# Mutating a nanobody against a Mucilaginibacter AIG2-like protein

A phenylalanine sits on a loop of our target, just past a helix dotted with acidic residues, and a nanobody gathers several side chains around its ring. The target is a gamma-glutamylcyclotransferase AIG2-like domain-containing protein from Mucilaginibacter. Every structure here is computed, as is every verdict on whether binding rises, falls or holds; nothing is measured.

Target sequence: MEYLFVYGTLLKHFNHKARQPVEEHLQFISNATVKGALYDLGNYPGYVEKEPGEVKGEIYLISEIDKVFEVLDVYEGLFNDDPEYIRNKIAVQLPGGEEIESWIYTFRQQLRPEHKRIIDGDYIAYVNKG

Starting nanobody: QVQLVESGGRLVQTGGSLRLSCAASGDISSISVMGWFRQAPGKEREFVAAIAMLLGVTYYADSVAGRFTISRDNAKNTVALQMNSLKPEDTAIYYCAAGVLRGPRLGRIYWGQGTQVTVSS

Modelled complex:
């Protein structure tokens, strides 16, 4: 079983065009959280694993992993010379306390002063206030 | 490990058409996406078009949308770029690119040597 955790522009709320080709291969399981920090990178967020905090998002079951990632990896910058994200696995906390291992896109460049922390780790709430 | 060979670049007149081709060889089983970039003299390399090799999803830069069409032949691990309604600003070296998924990092990009497209006014 392979899972994907999303926390930003790929959240169902945004109905982003990049998600549409793979929608049939993503089955919503639950809202969920991951430990770490969330930053505003200038119109999209970035997750940073090794900082204290909590990030809210959605966890999906993946039925066709290679098909899903060949689309999403392009959206997340596969053709950039210095990609902003990597794809890795992390523990995701479900409602009720259960943890599940999931894929996530993690920001891996150096944070800059203009990158502002999203304190609540809630990108939908952040964008709605902004 | 992955070698890309472009072909088809030449001189054409404004309004003309041209078809570029790119063949991949070597360790091709891990290629997830193929596409085209271009670089005009004195400018940065810019994205042109890409295609996901399993689902066939296509991506185009705004500057070429509606004029260029990317297609694939998975049996031969090739992609083609059909370029219609060419303009002088399309003049550039066109590079084939292939994206490879590698463990937890987003892909390594392999680049071809490029093929020159010149559009005369």

Numbering runs sequentially along each chain and follows no antibody scheme. The phenylalanine is the target's F79, met by the binder's V33, F37, A50, A97 and I109. Along the helix, the binder's CDR2 loop hydrogen-bonds to target E70 through its backbone. Each design mutates the parent sequence, meaning the best one so far.

## V33E

Predicted binding after V33E is far worse than that of the parent sequence. The binder's V33, in CDR1, rests against target V74 and F79, and with glutamate there the complex cannot be modelled with confidence. A longer, charged side chain is probably a poor match for this greasy patch.

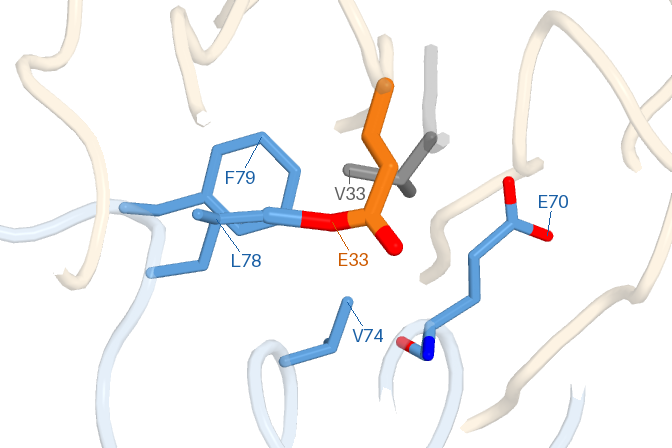
V33E beside target E70, V74, L78 and F79, with the old side chain in gray, the new one in orange and target residues in blue. Throughout, dashed lines are the polar contacts of just the one model drawn; the discussion ignores those that don't recur across predictions.

## A98L

The A98L mutation is predicted to be roughly neutral for binding. This CDR3 alanine only grazes target F79, and leucine finds no consistent partner, while the binder's A50 loses touch with F79. The added bulk seems to buy nothing, and the parent stays.

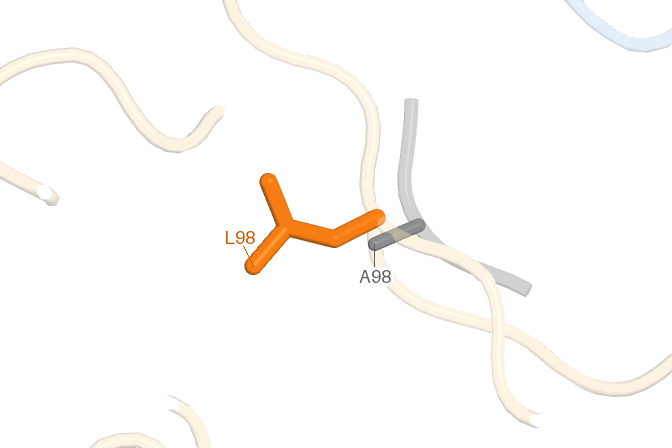
A98L, with no target residue near enough to draw.

## L106I

In silico, L106I should leave affinity about where it is. The CDR3 leucine brushes target D73, L78, Y85, I86 and R87, whereas isoleucine makes no lasting contact. Such glancing encounters apparently count for little, and leucine is kept.

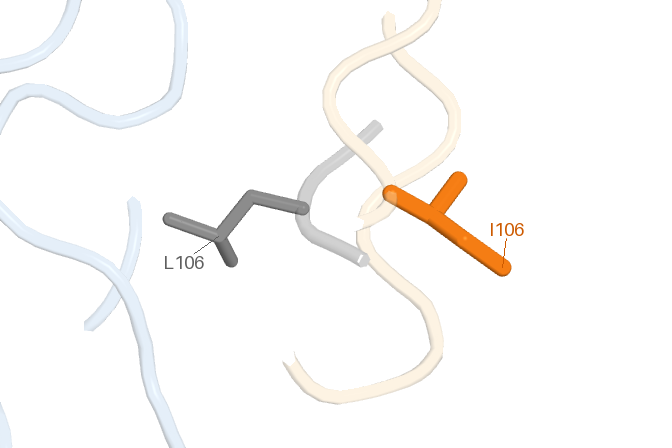
L106I, with the old binder laid onto the new pose and no target residue near enough to draw.

## R105K

Following R105K, the modelled complex shows essentially unchanged binding. Arginine and lysine at this CDR3 position both skim target R87, so the swap preserves both the charge and the marginal contact. The binder's L106 picks up target P83, but the mutation is not carried forward.

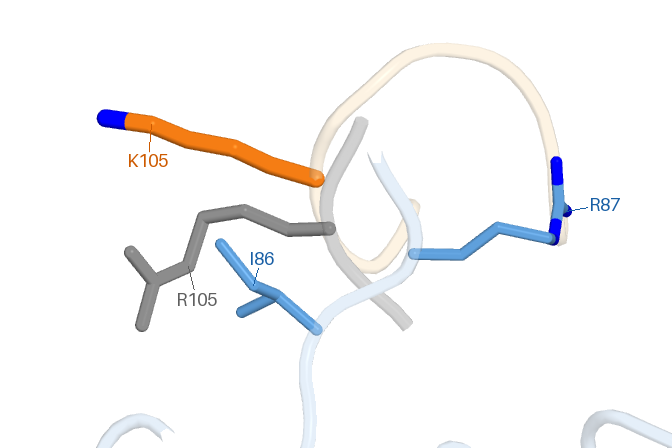
R105K near target I86 and R87.

## V33F

With V33F, computed binding is worse than the parent's. Valine's fit against target V74 and F79 gives way to a complex with no reliable predicted arrangement. Phenylalanine is hydrophobic, so greasiness alone is not enough. Both it and glutamate are larger than valine, which suggests that space here is tight.

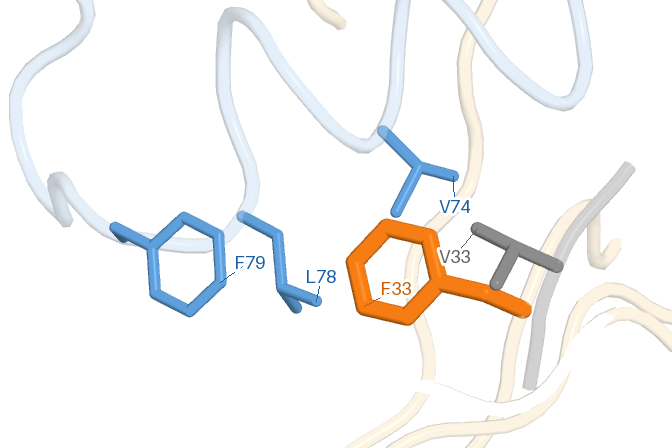
V33F beside target V74, L78 and F79.

## L101V

L101V is expected to neither help nor hurt binding. The CDR3 leucine lightly touches target F69, D73 and R87, and the shorter valine reaches only D73 and R87. The binder's A97 also slips off target F79. With no net gain, the parent stands.

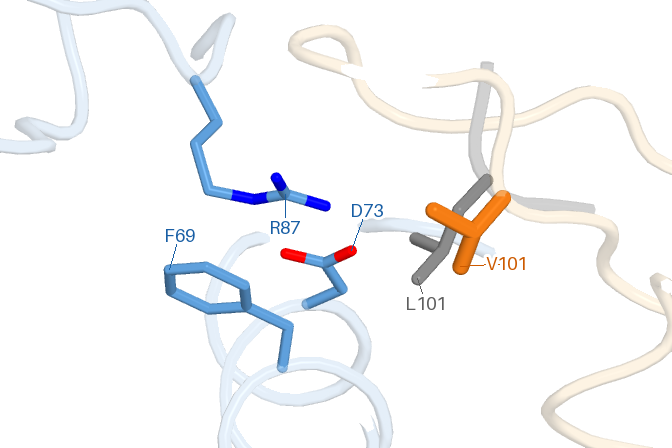
L101V near target F69, D73 and R87.

## I109R

In silico, I109R should raise affinity by a large margin. Isoleucine at this CDR3 position simply leans on target F79. Arginine keeps that contact, hydrogen-bonds to the backbone of F79 and N80, and lies against D81, forming a salt bridge with it. Elsewhere, binder F37 gains target N80, binder R102 meets target D66, and the backbone of binder L101 bonds to target R87.

Arginine seems well suited to this loop: its hydrocarbon stem can cover the ring while its charged tip serves the polar groups beyond. I109R joins the parent sequence.

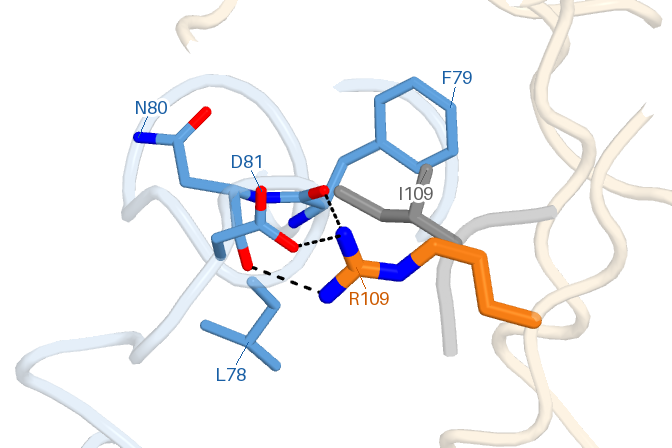
I109R beside target L78, F79, N80 and D81.

## V57I

Following V57I, the complex shows sharply impaired binding in the prediction. The CDR2 valine nestles against target P21 and V71. Isoleucine holds only P21, and the binder's L55 loses V71 too. The extra carbon may be enough to nudge CDR2 off this part of the helix.

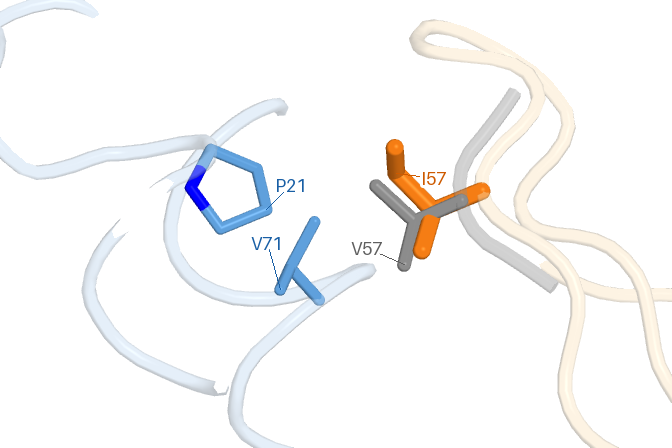
V57I beside target P21 and V71.

## A52G

Modelled binding after A52G falls far below that of the parent. The CDR2 alanine presses against target E70, which glycine hardly reaches. The binder also loses F37's contact with target N80, L55's with V71, and R45's salt bridge to D81. New links from binder P104 to target R87 and from binder L106 to target D73 do not compensate. The methyl group probably both fills space and steadies a loop that glycine would loosen.

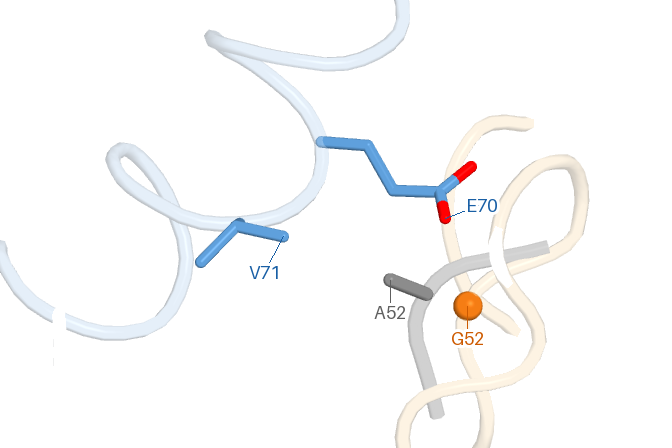
A52G beside target E70 and V71.

## G103R

The G103R mutation is predicted to help binding. The binder's glycine, in CDR3, has no regular contact, and arginine merely brushes target R87, while binder R109 gives up its hydrogen bond to the target's N80 backbone. These contacts do not explain the gain. A less floppy loop or added positive charge near an acidic surface might contribute. G103R is carried forward alongside I109R.

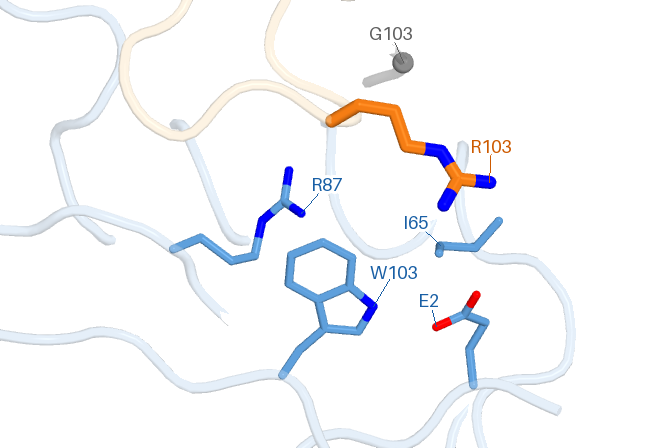
G103R near target E2, I65, R87 and W103.

## V57F

In silico, V57F should lower affinity. Phenylalanine keeps valine's contacts with target P21 and V71 and adds A18, so lost contacts are not the explanation. Both larger replacements trail valine, hinting at a preference for a compact residue, though size cannot say why isoleucine suffers more.

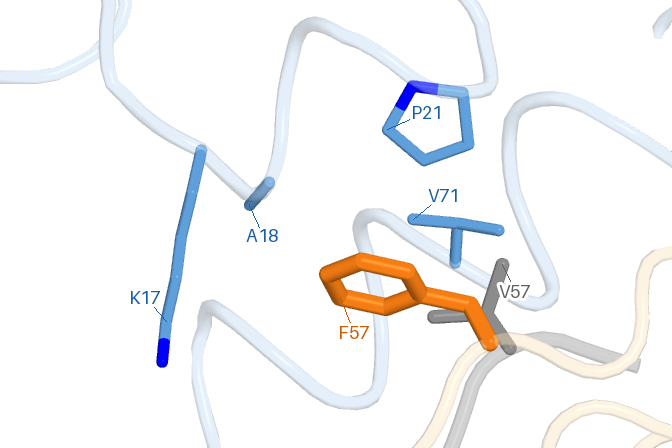
V57F beside target K17, A18, P21 and V71.

## L54Y

Following L54Y, the complex shows weaker computed binding. Like the CDR2 leucine, tyrosine lies across target D66, K67 and E70 and bonds to E70 through its backbone. The unchanged contacts leave the decline unexplained, although a rigid ring may sit less comfortably on this charged stretch of helix.

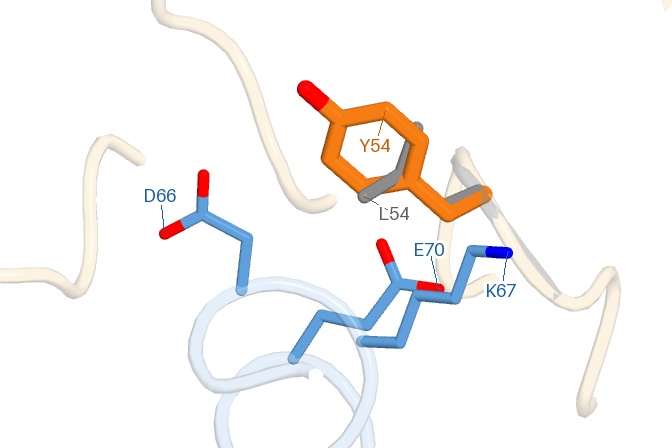
L54Y beside target D66, K67 and E70.

## R103Y

Predicted binding after R103Y is worse than that of the parent. Where the binder's arginine only skims target R87, tyrosine settles against target I65, F69, R87 and W103 and hydrogen-bonds to D66. Binder R109 also regains its bond to target N80.

The neighbours shift, however. Binder L101 trades target D73 and its backbone bond to R87 for D66 and F69, and binder R102 no longer rests on D66. That rearrangement or the lost charge may be the cost. A richer set of contacts need not make a better design.

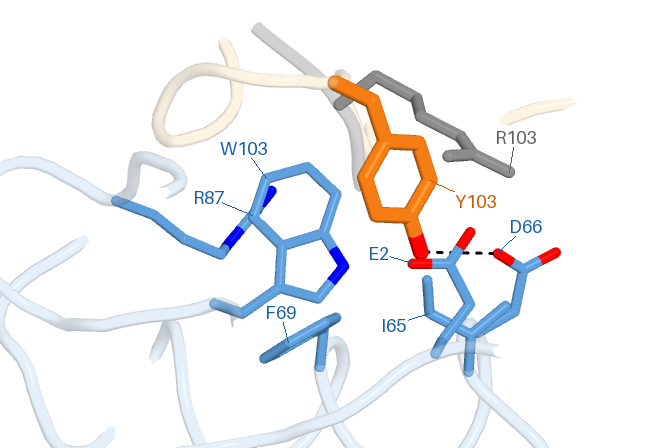
R103Y among target E2, I65, D66, F69, R87 and W103.

## R102E

The R102E mutation is expected to hurt binding badly. This CDR3 arginine lies against target D66 and forms a salt bridge with it, while its backbone bonds to target R87. Glutamate keeps only the backbone bond. Binder L101 again moves from target D73 and R87 to D66 and F69, binder R103 reaches target I65, and binder L55 loses target V71. Reversing the charge likely turns attraction to D66 into repulsion.

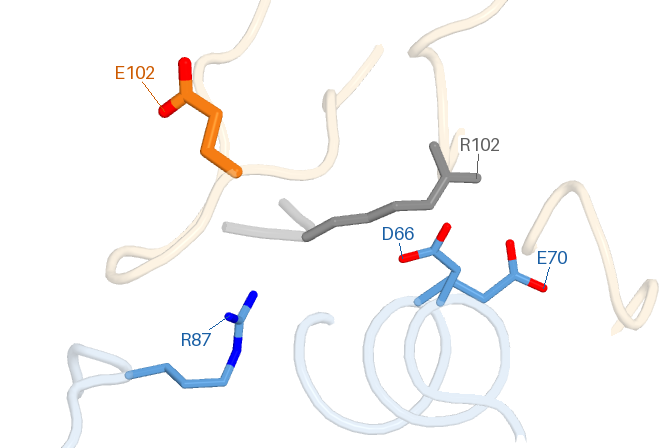
R102E near target D66, E70 and R87.

## P104A

In silico, P104A should raise affinity. The CDR3 proline has no dependable contact, whereas alanine tucks against target I65, F69 and W103 and makes a backbone hydrogen bond to R87. Binder L101 gains target F69 but lets go of D73 and R87, and binder R102 stops resting on target D66. Removing proline's backbone constraint plausibly lets the loop set a small methyl group into this hydrophobic patch. P104A joins the parent sequence.

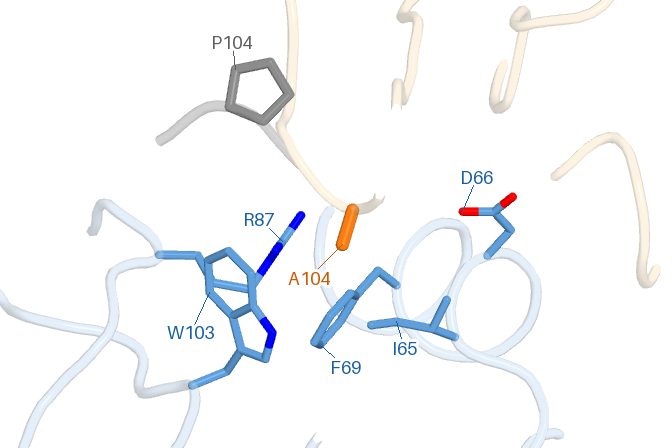
P104A among target I65, D66, F69, R87 and W103, with the old binder laid onto the new pose.

## M53K

Following M53K, the modelled complex shows severely impaired binding. Methionine and lysine at this CDR2 position make the same backbone hydrogen bond to target E70, so the contacts offer no explanation. Methionine may support the binder's own loop in a way that a charged residue cannot. An acid nearby is no guarantee that a lysine will help.

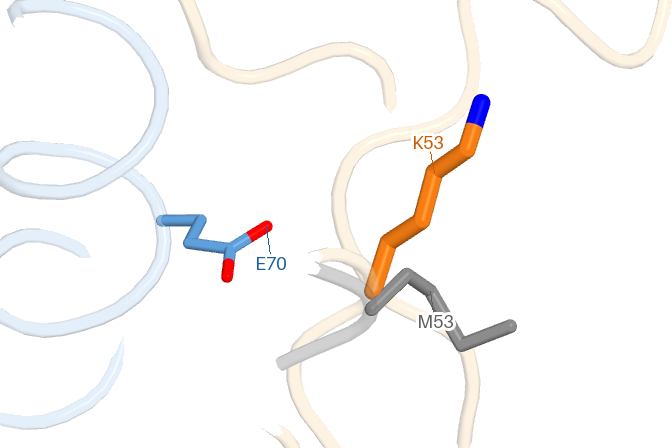
M53K beside target E70.

## A50M

With A50M, computed binding is worse than the parent's. The CDR2 alanine touches target F79, and methionine extends to V74 as well. Binder L106 also reaches F79, but binder F37 and A97 both lose it. The longer side chain appears to crowd the pocket around the ring, so alanine stays.

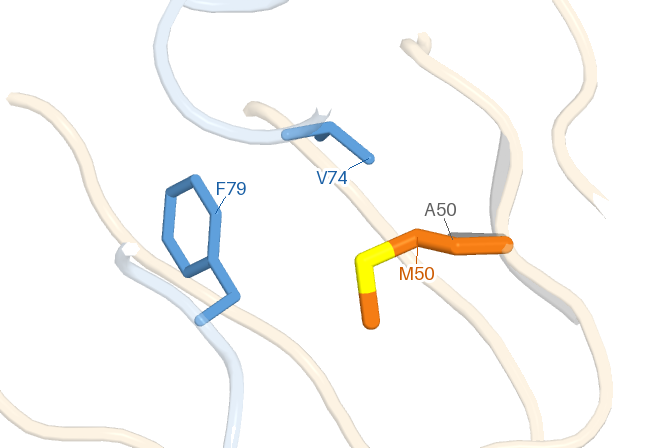
A50M beside target V74 and F79.

## The final design

The best design overall is G103R + P104A + I109R, with all its mutations in CDR3. It is predicted to bind far better than the starting nanobody, and its interface is modelled with confidence.

Final sequence: QVQLVESGGRLVQTGGSLRLSCAASGDISSISVMGWFRQAPGKEREFVAAIAMLLGVTYYADSVAGRFTISRDNAKNTVALQMNSLKPEDTAIYYCAAGVLRRARLGRRYWGQGTQVTVSS

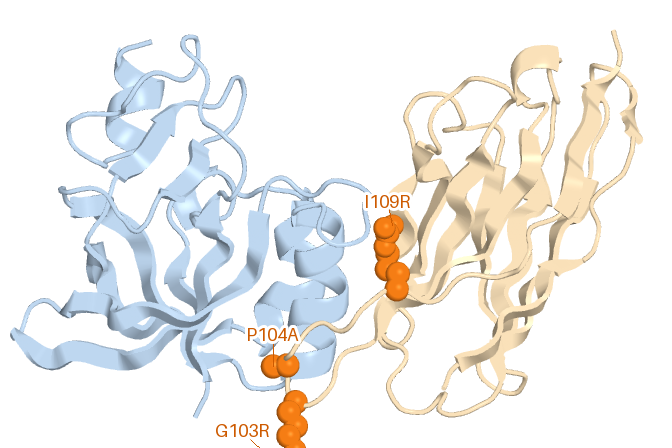
The whole final complex, with the target in pale blue, the binder in pale orange and the side chains that differ from the start as orange spheres.

## What this target wants

The predictions favor a snug hydrophobic pocket for target F79, lined by binder V33, F37, F47, A50 and A97, with positions 33 and 50 kept small. Beside it, they favor arginine at binder 109, which covers the ring, bonds to the loop's backbone and joins binder R45 in pairing with target D81.

Along the helix, they favor CDR2 as it started. The backbone of binder M53, L54 and L55 holds target E70, A52 sits against it, and V57 fits target P21 and V71. In CDR3, they favor alanine at binder 104 for the patch of target I65, F69 and W103. Arginine is the preferred residue among those tried at binder 102 and 103, although neither keeps a firm contact in the final model. Swaps at binder 98, 101, 105 and 106 made little difference in the starting design.

The binder changes to avoid, by these predictions, are larger side chains at 33, 50 and 57, glycine at 52, lysine at 53, tyrosine at 54 or 103, and a negative charge at 102 near target D66.